Reshaping a minibinder against pineapple ESD4

A phenylalanine near the C-terminus of ubiquitin-like-specific protease ESD4, from Ananas comosus, offers a binder a large aromatic surface just beyond a helix. A 73-residue minibinder is modelled against this site. Every structure and binding outcome described here is computed, not measured.

Target: MAFVSSDVINAYQNLLKEAEGDKCIYTTSFLYQTLGTAMSPEMFLVDITQERINEAKYWFIPLFDFEHWHLLAVDLQGGKYLHLSSIKNPKYNAGFEKACKFIGNYLQEHFSDLFGRRGTRPVDWEMINLEDIPMQDQSNDCAIFLLAYEEYLQKGRNLDFCQKDMTRRRGEIAAEFLRLFDT

Starting binder: QVETLKEEMRKAKNDPDAALKLAERLQKLYDKDPEGFRELYDELAKANPKNAEAFSAAVFALGPFAYDPYRRR

Backbone model:
Amino acid sequence: MAFVSSDVINAYQNLLKEAEGDKCIYTTSFLYQTLGTAMSPEMFLVDITQERINEAKYWFIPLFDFEHWHLLAVDLQGGKYLHLSSIKNPKYNAGFEKACKFIGNYLQEHFSDLFGRRGTRPVDWEMINLEDIPMQDQSNDCAIFLLAYEEYLQKGRNLDFCQKDMTRRRGEIAAEFLRLFDT
Amino acid sequence: QVETLKEEMRKAKNDPDAALKLAERLQKLYDKDPEGFRELYDELAKANPKNAEAFSAAVFALGPFAYDPYRRR
């Protein structure tokens, strides 16, 4: 099976957002791609209001490093940064930490009243590499794992999928996109 | 040719196995004949750009490559 493009990730995140309402915040893969460049990442954050930050369960940010898709899930209610990667390798930690620092500074700068009332500072939140999560085999399924992490977390489900589910999930994703045809 | 493709896409909307097989076949077309694939994309886009977007997204859910989103075209 082949690697999934950023366009597929971004399009499917829109379907997840529409299916479940505003339970979670989904940021395009473009945000992470702009960190450390001349482009301003804040252009991908214009829709984020204090009401959304206050009410959302998670804020999902796709990460891409060393030809691998991995995920930052900001636990907005619990005050922590969760790293979900279907490949366990410390080399992905630097990208996760870079994204956490950007998001923490953004939340502290723009929503200080909210988090002040909660008695917490986003810049101080714990960064956690989740360990007991589904892992891929030697495959190109990292983006499909990323989307599964998002979907299951959004639904409050235990992450009980595995590598054997990825072919079926690719077909389900393709069928969902095809439902947009002729609408 | 395009009308046959449209009918196959309509049938696969609720059939993940058929959607997977269709996407794999179209990915092979892209690999073998990228200009032919682009012609199908452009033909779908003439009537409704959303149809071309749905087609492309479905095909590349199974695609061979990770792409830099700023380098698409």

The binder initially surrounds this phenylalanine, target Phe181, with its helices 1 and 4 and a loop. Each mutant is made from the reference, the best design so far, and compared with it. Substituted residues always belong to the binder, and the residues they touch belong to the target.

In p.Lys6Ala + p.Phe65Arg, the original lysine rests on Phe181, and the loop phenylalanine grazes the target's N-terminus. The prediction is essentially unchanged. Ala6 still reaches Phe181 and Arg65 finds no lasting partner, suggesting that neither old side chain is essential.

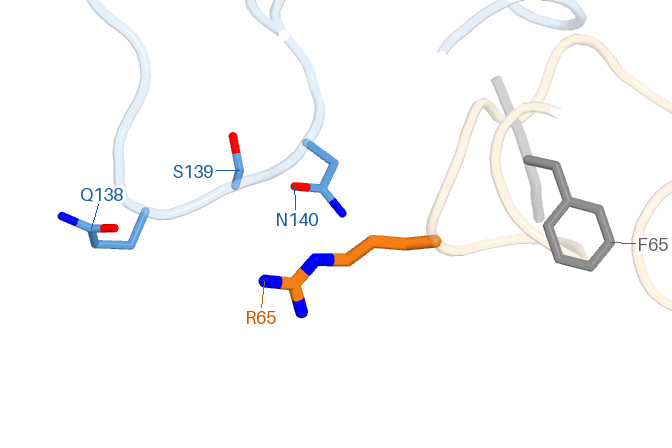
Position 65 is shown with the old Phe in gray, the new Arg in orange and target Gln138, Ser139 and Asn140 in blue, the old binder overlaid on the new pose. Throughout, dashed lines are the polar contacts of just the one model drawn; the text counts only contacts that most of the models share.

Next comes p.Pro16Ala + p.Leu44Gln + p.Tyr70Phe. Pro16, in helix 2, lies against Gly171 and Glu172, Leu44 brushes Phe181, and Tyr70 touches Phe30. This mutant comes out far behind in the prediction, with no reliable placement. Losing proline's rigid ring may contribute.

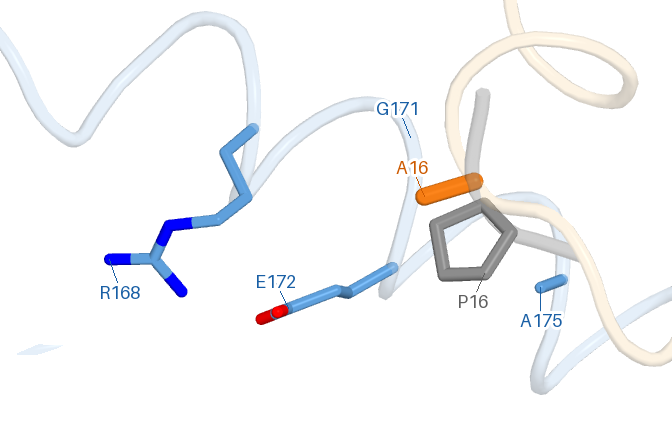
The substitution p.Pro16Ala appears with target Gly171 and Glu172.

In p.Lys13Arg + p.Tyr70Arg, Tyr70 changes alongside a loop lysine that spans Leu178, Arg179 and Phe181. Predicted binding stays about level. Arg13 loses the Phe181 packing but keeps both hydrogen bonds, while Arg70 releases Phe30, apparently a dispensable contact.

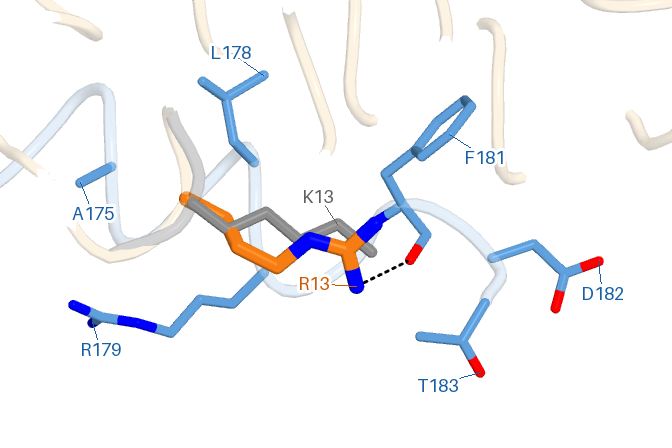
Target Leu178, Arg179 and Phe181 accompany p.Lys13Arg.

The mutant p.Pro16Gln + p.Phe60Leu replaces the proline over Gly171 and a helix 4 ring that skims Val4 and Val8. It is predicted to bind more weakly. Its placement is uncertain, so contacts cannot explain why.

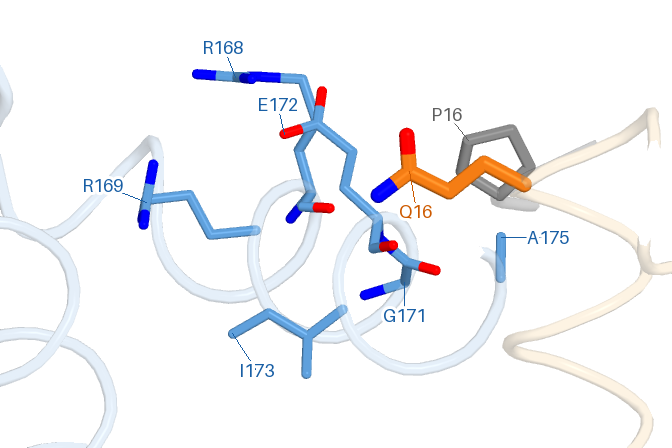
Overlaid on the earlier pose, p.Pro16Gln is drawn with target Gly171 and Glu172.

With p.Lys13Phe + p.Leu20His, the lysine beside Phe181 changes together with a helix 2 leucine that lightly touches Thr167 and Gly171. Predicted binding is much weaker, and no dependable pose emerges. Rigid rings may fit poorly here.

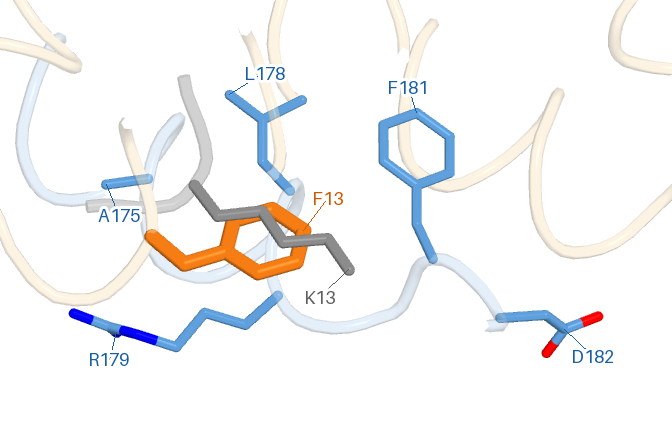
The view shows p.Lys13Phe with target Leu178, Arg179 and Phe181.

Now consider p.Asn14Gly + p.Asn51Asp + p.Leu62Ala. Loop residue Asn14 hydrogen-bonds to Arg179. In helix 4, Asn51 touches Phe181 and hydrogen-bonds to Asp182, and Leu62 leans on Arg170. The mutant comes out far ahead in the prediction and becomes the reference. The binder shifts, its Gly14 forming a backbone-to-backbone hydrogen bond with Ala175, its Pro16 also reaching Ala175 and its Ala61 meeting Phe177, although Lys13 loses its bond to Arg179. Asp51 still bonds to the backbone of Asp182 despite their like charges. Smaller residues at 14 and 62 may allow closer seating, but no substitution is tested alone.

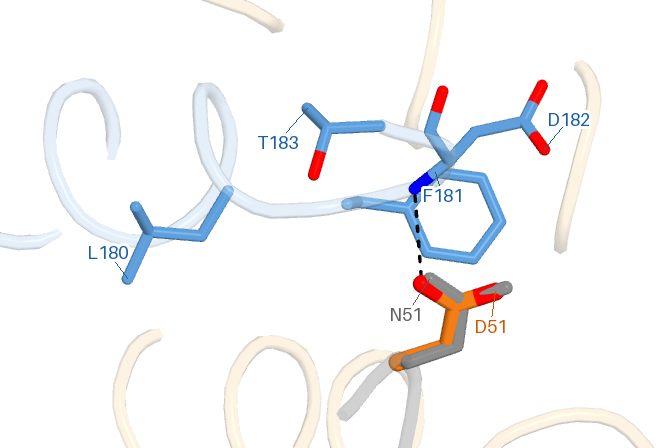
Target Phe181 and Asp182 are drawn with p.Asn51Asp.

In p.Asp15Gln + p.Pro16Tyr + p.Asp51Met, the first two old residues border Ala175, and the third bonds to Asp182. The mutant falls far behind in the prediction and has no convincing pose. Crowding at 16 is a possible cause, as is methionine's poor hydrogen bonding.

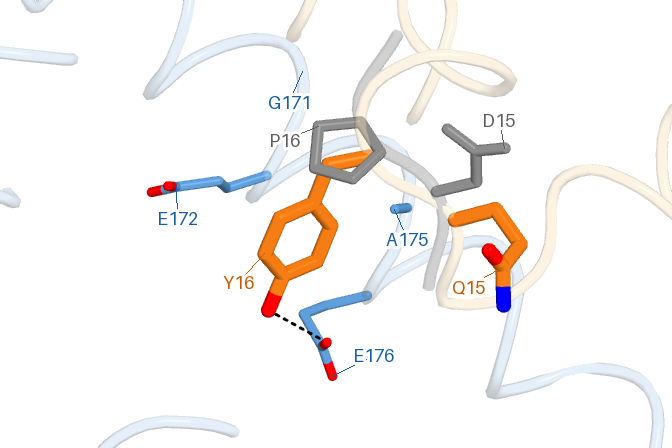
Both p.Asp15Gln and p.Pro16Tyr appear with target Glu172 and Ala175.

The mutant p.Leu20Glu + p.Ala54Ile + p.Ala58Ile alters the leucine now resting on Thr167 and Gly171, plus two helix 4 alanines: Ala54 faces Leu180 and Phe181, and Ala58 faces Ala174 and Leu178. It is predicted to bind far more weakly and cannot be placed reliably. A buried charge or branched side chains could disturb the close fit.

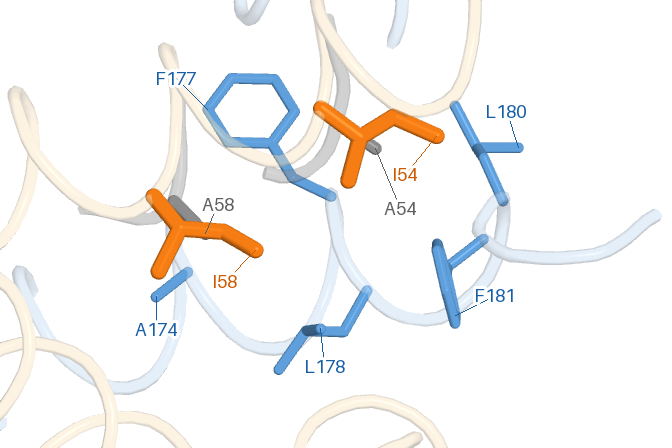
Target Ala174, Leu178, Leu180 and Phe181 accompany p.Ala54Ile and p.Ala58Ile.

In p.Lys50Leu + p.Ala54Trp + p.Ala66Leu, only Ala54 starts with steady partners, Leu180 and Phe181. The prediction hardly moves. Trp54 exchanges Phe181 for Phe177, perhaps an even trade, and neither leucine engages the target.

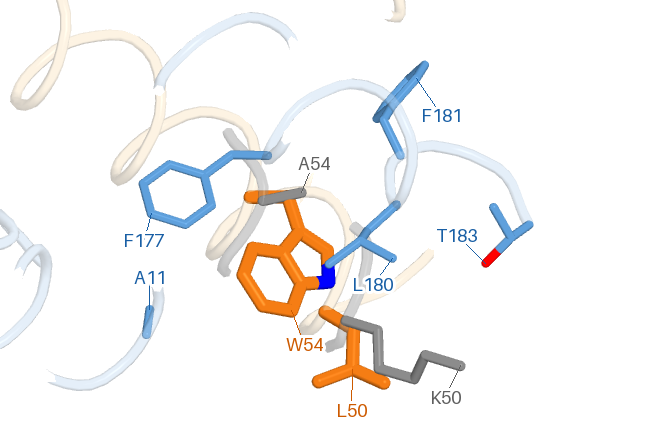
The view shows p.Lys50Leu and p.Ala54Trp with target Phe177 and Leu180.

The pair p.Leu20Lys + p.Ala61Lys replaces the leucine over Gly171 and an alanine that touches Ile173 and Phe177 while its backbone bonds to Arg170. Much weaker binding is predicted, without a trustworthy pose. Long, charged side chains probably suit these snug, largely nonpolar spots badly.

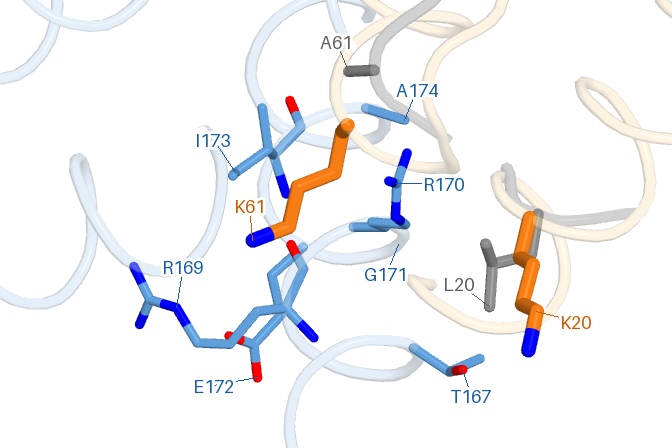
Overlaid on the earlier pose, p.Leu20Lys and p.Ala61Lys appear with target Arg170, Gly171 and Ile173.

In p.Lys13Arg + p.Asp51Val, both old residues flank Phe181, and the aspartate bonds to the Asp182 backbone. This mutant comes out far behind in the prediction. Arg13 gains a salt bridge with Asp182, but Val51 lacks the hydrogen bond and binder Ala54 leaves Leu180. Since Arg13 is tolerated in an earlier mutant, valine is the likelier cause.

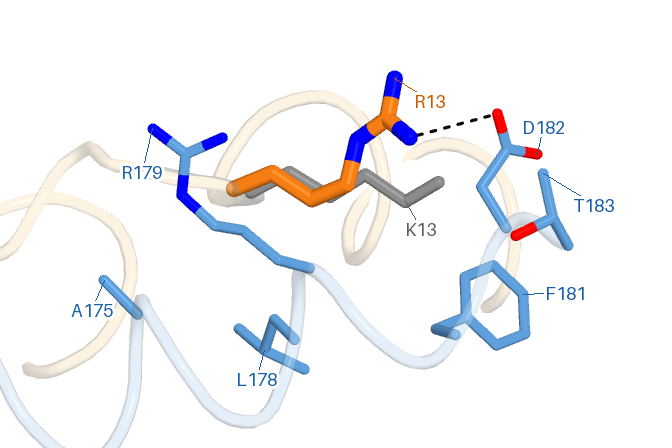
Target Arg179 and Asp182 are drawn with p.Lys13Arg.

With p.Ala57Ile + p.Gly63Asp, the outgoing alanine touches Phe177, and the loop glycine's backbone bonds to Arg170. The mutant is predicted to bind more weakly. Both contacts survive, but binder Gly14 loses its bond to Ala175 and binder Ala61 leaves Phe177, suggesting poorer seating overall.

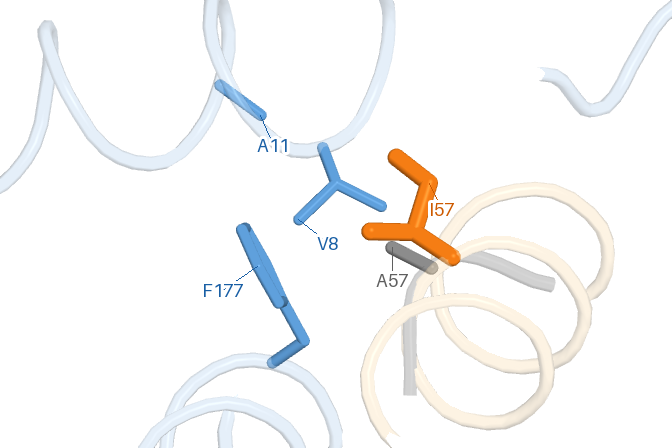
The substitution p.Ala57Ile appears with target Val8, Ala11 and Phe177.

The mutant p.Ala19Val + p.Ala57Phe enlarges a helix 2 alanine on Ala174 and Ala175, and the helix 4 alanine on Phe177. Predicted to bind more tightly, it becomes the reference. The pose shifts, Val19 adds Leu178, and Phe57 reaches from Phe177 to Asp7, Val8 and Ala11. Either or both may help by filling spare space with nonpolar surface.

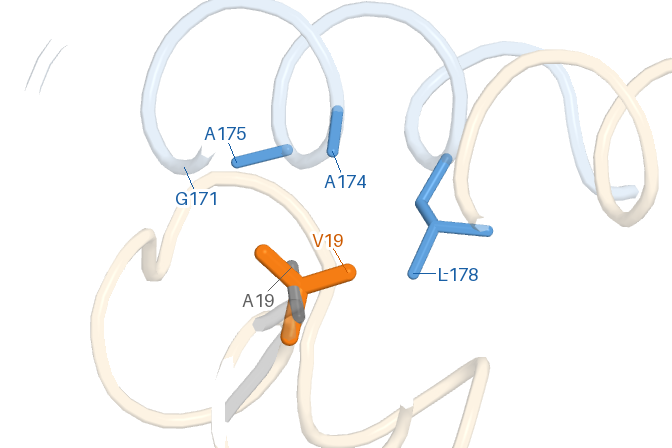
Target Ala174, Ala175 and Leu178 accompany p.Ala19Val.

In p.Lys50Asp + p.Phe60Asn, the lysine has no stable partner and the phenylalanine only grazes Val4, Val8 and Arg170. The mutant comes out ahead in the prediction and takes over as the reference. Asn60 hydrogen-bonds to the backbone of Phe3 and Ser5 and to the Ser5 side chain. It also rests on Val8, which binder Phe57 releases. Asp50 stays unengaged, so these new bonds are the likelier explanation.

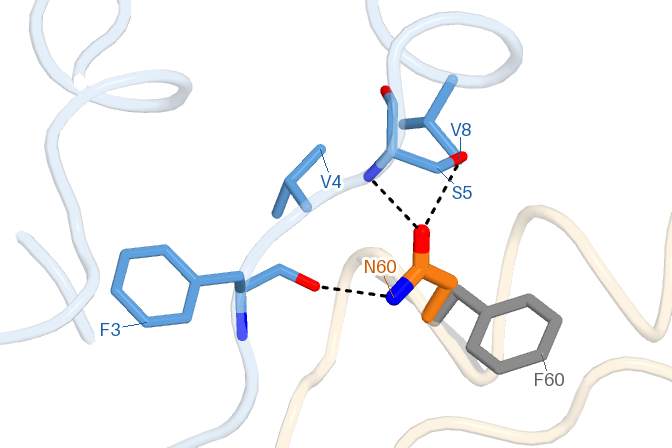
The view shows p.Phe60Asn with target Phe3, Ser5 and Val8.

Both residues replaced in p.Lys6Phe + p.Ala54Met lie against Phe181. Predicted binding is far weaker. Phe6 keeps that contact, Met54 trades it for Phe177, and binder Gly14 loses its bond to Ala175. Tryptophan at 54 makes the same trade harmlessly, so the lost bond may matter more.

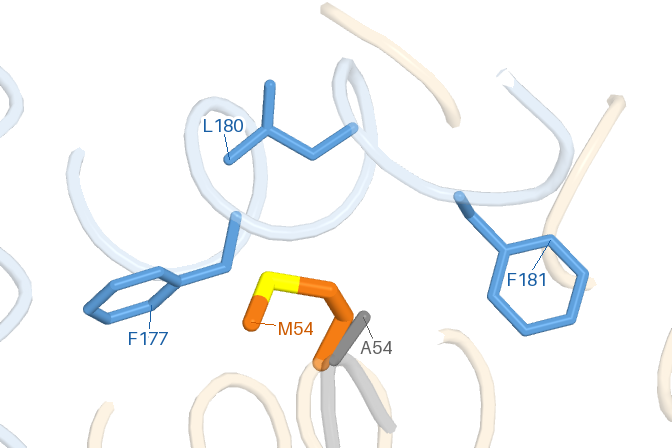
Target Phe177, Leu180 and Phe181 are drawn with p.Ala54Met.

The pair p.Pro16Lys + p.Leu20Met changes two helix 2 residues covering Gly171. It comes out behind in the prediction. Lys16 leaves Ala175 for Arg168, and Met20 loses Thr167. Flexible side chains may cover this shallow patch less well.

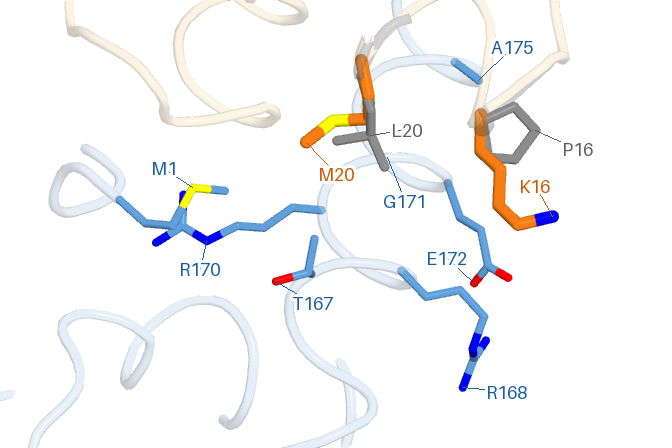
Both p.Pro16Lys and p.Leu20Met appear with target Thr167, Arg168 and Gly171.

In p.Pro16Tyr + p.Ala54Arg + p.Phe57Tyr, the old residues' partners include Gly171, Phe181 and Phe177, respectively. The mutant is predicted to bind much more weakly. Tyr57 keeps the old ring's contacts, but Tyr16 leaves Ala175, Arg54 gives up Phe181 while bonding to the Leu180 backbone, and binder Gly14 loses its hydrogen bond. The combined bulk may unseat the binder.

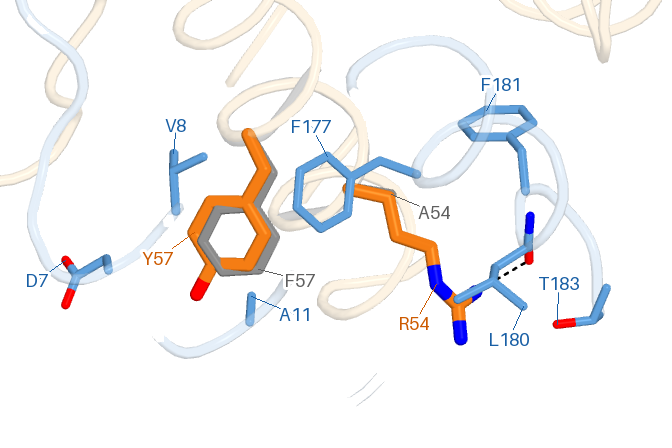
Target Val8, Phe177 and Leu180 accompany p.Ala54Arg and p.Phe57Tyr.

The best design overall carries p.Asn14Gly + p.Ala19Val + p.Lys50Asp + p.Asn51Asp + p.Ala57Phe + p.Phe60Asn + p.Leu62Ala. Its interface is confidently modelled, and it is predicted to bind far more tightly than the starting binder.

Final binder: QVETLKEEMRKAKGDPDAVLKLAERLQKLYDKDPEGFRELYDELAKANPDDAEAFSFAVNAAGPFAYDPYRRR

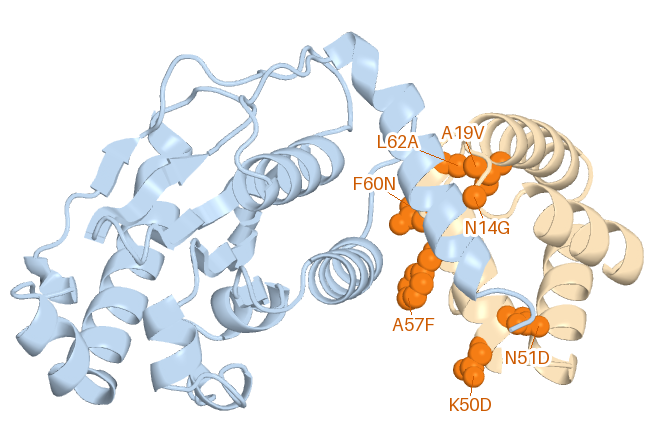
The whole final complex shows the target in pale blue, the binder in pale orange and the changed side chains as orange spheres.

Against this target, the predictions favor a close fit along the C-terminal helix. Binder Met9, Arg10 and Lys13 help enclose target Phe181 with long side chains, and Arg10 forms a salt bridge with Asp182. Binder Pro16, Val19, Leu20, Ala58 and Ala61 supply compact nonpolar surfaces, while Phe57 bridges two target helices with its ring. The favored polar contacts go largely to the target's backbone, from glycine at binder position 14, aspartate at 51 and asparagine at 60.

The predictions argue against replacing binder Pro16, putting charge at 20 or 61, or making 51 nonpolar. Alanine is the safer choice at 54, although tryptophan is tolerated. Because every mutant combines substitutions, these preferences for individual positions remain inferences.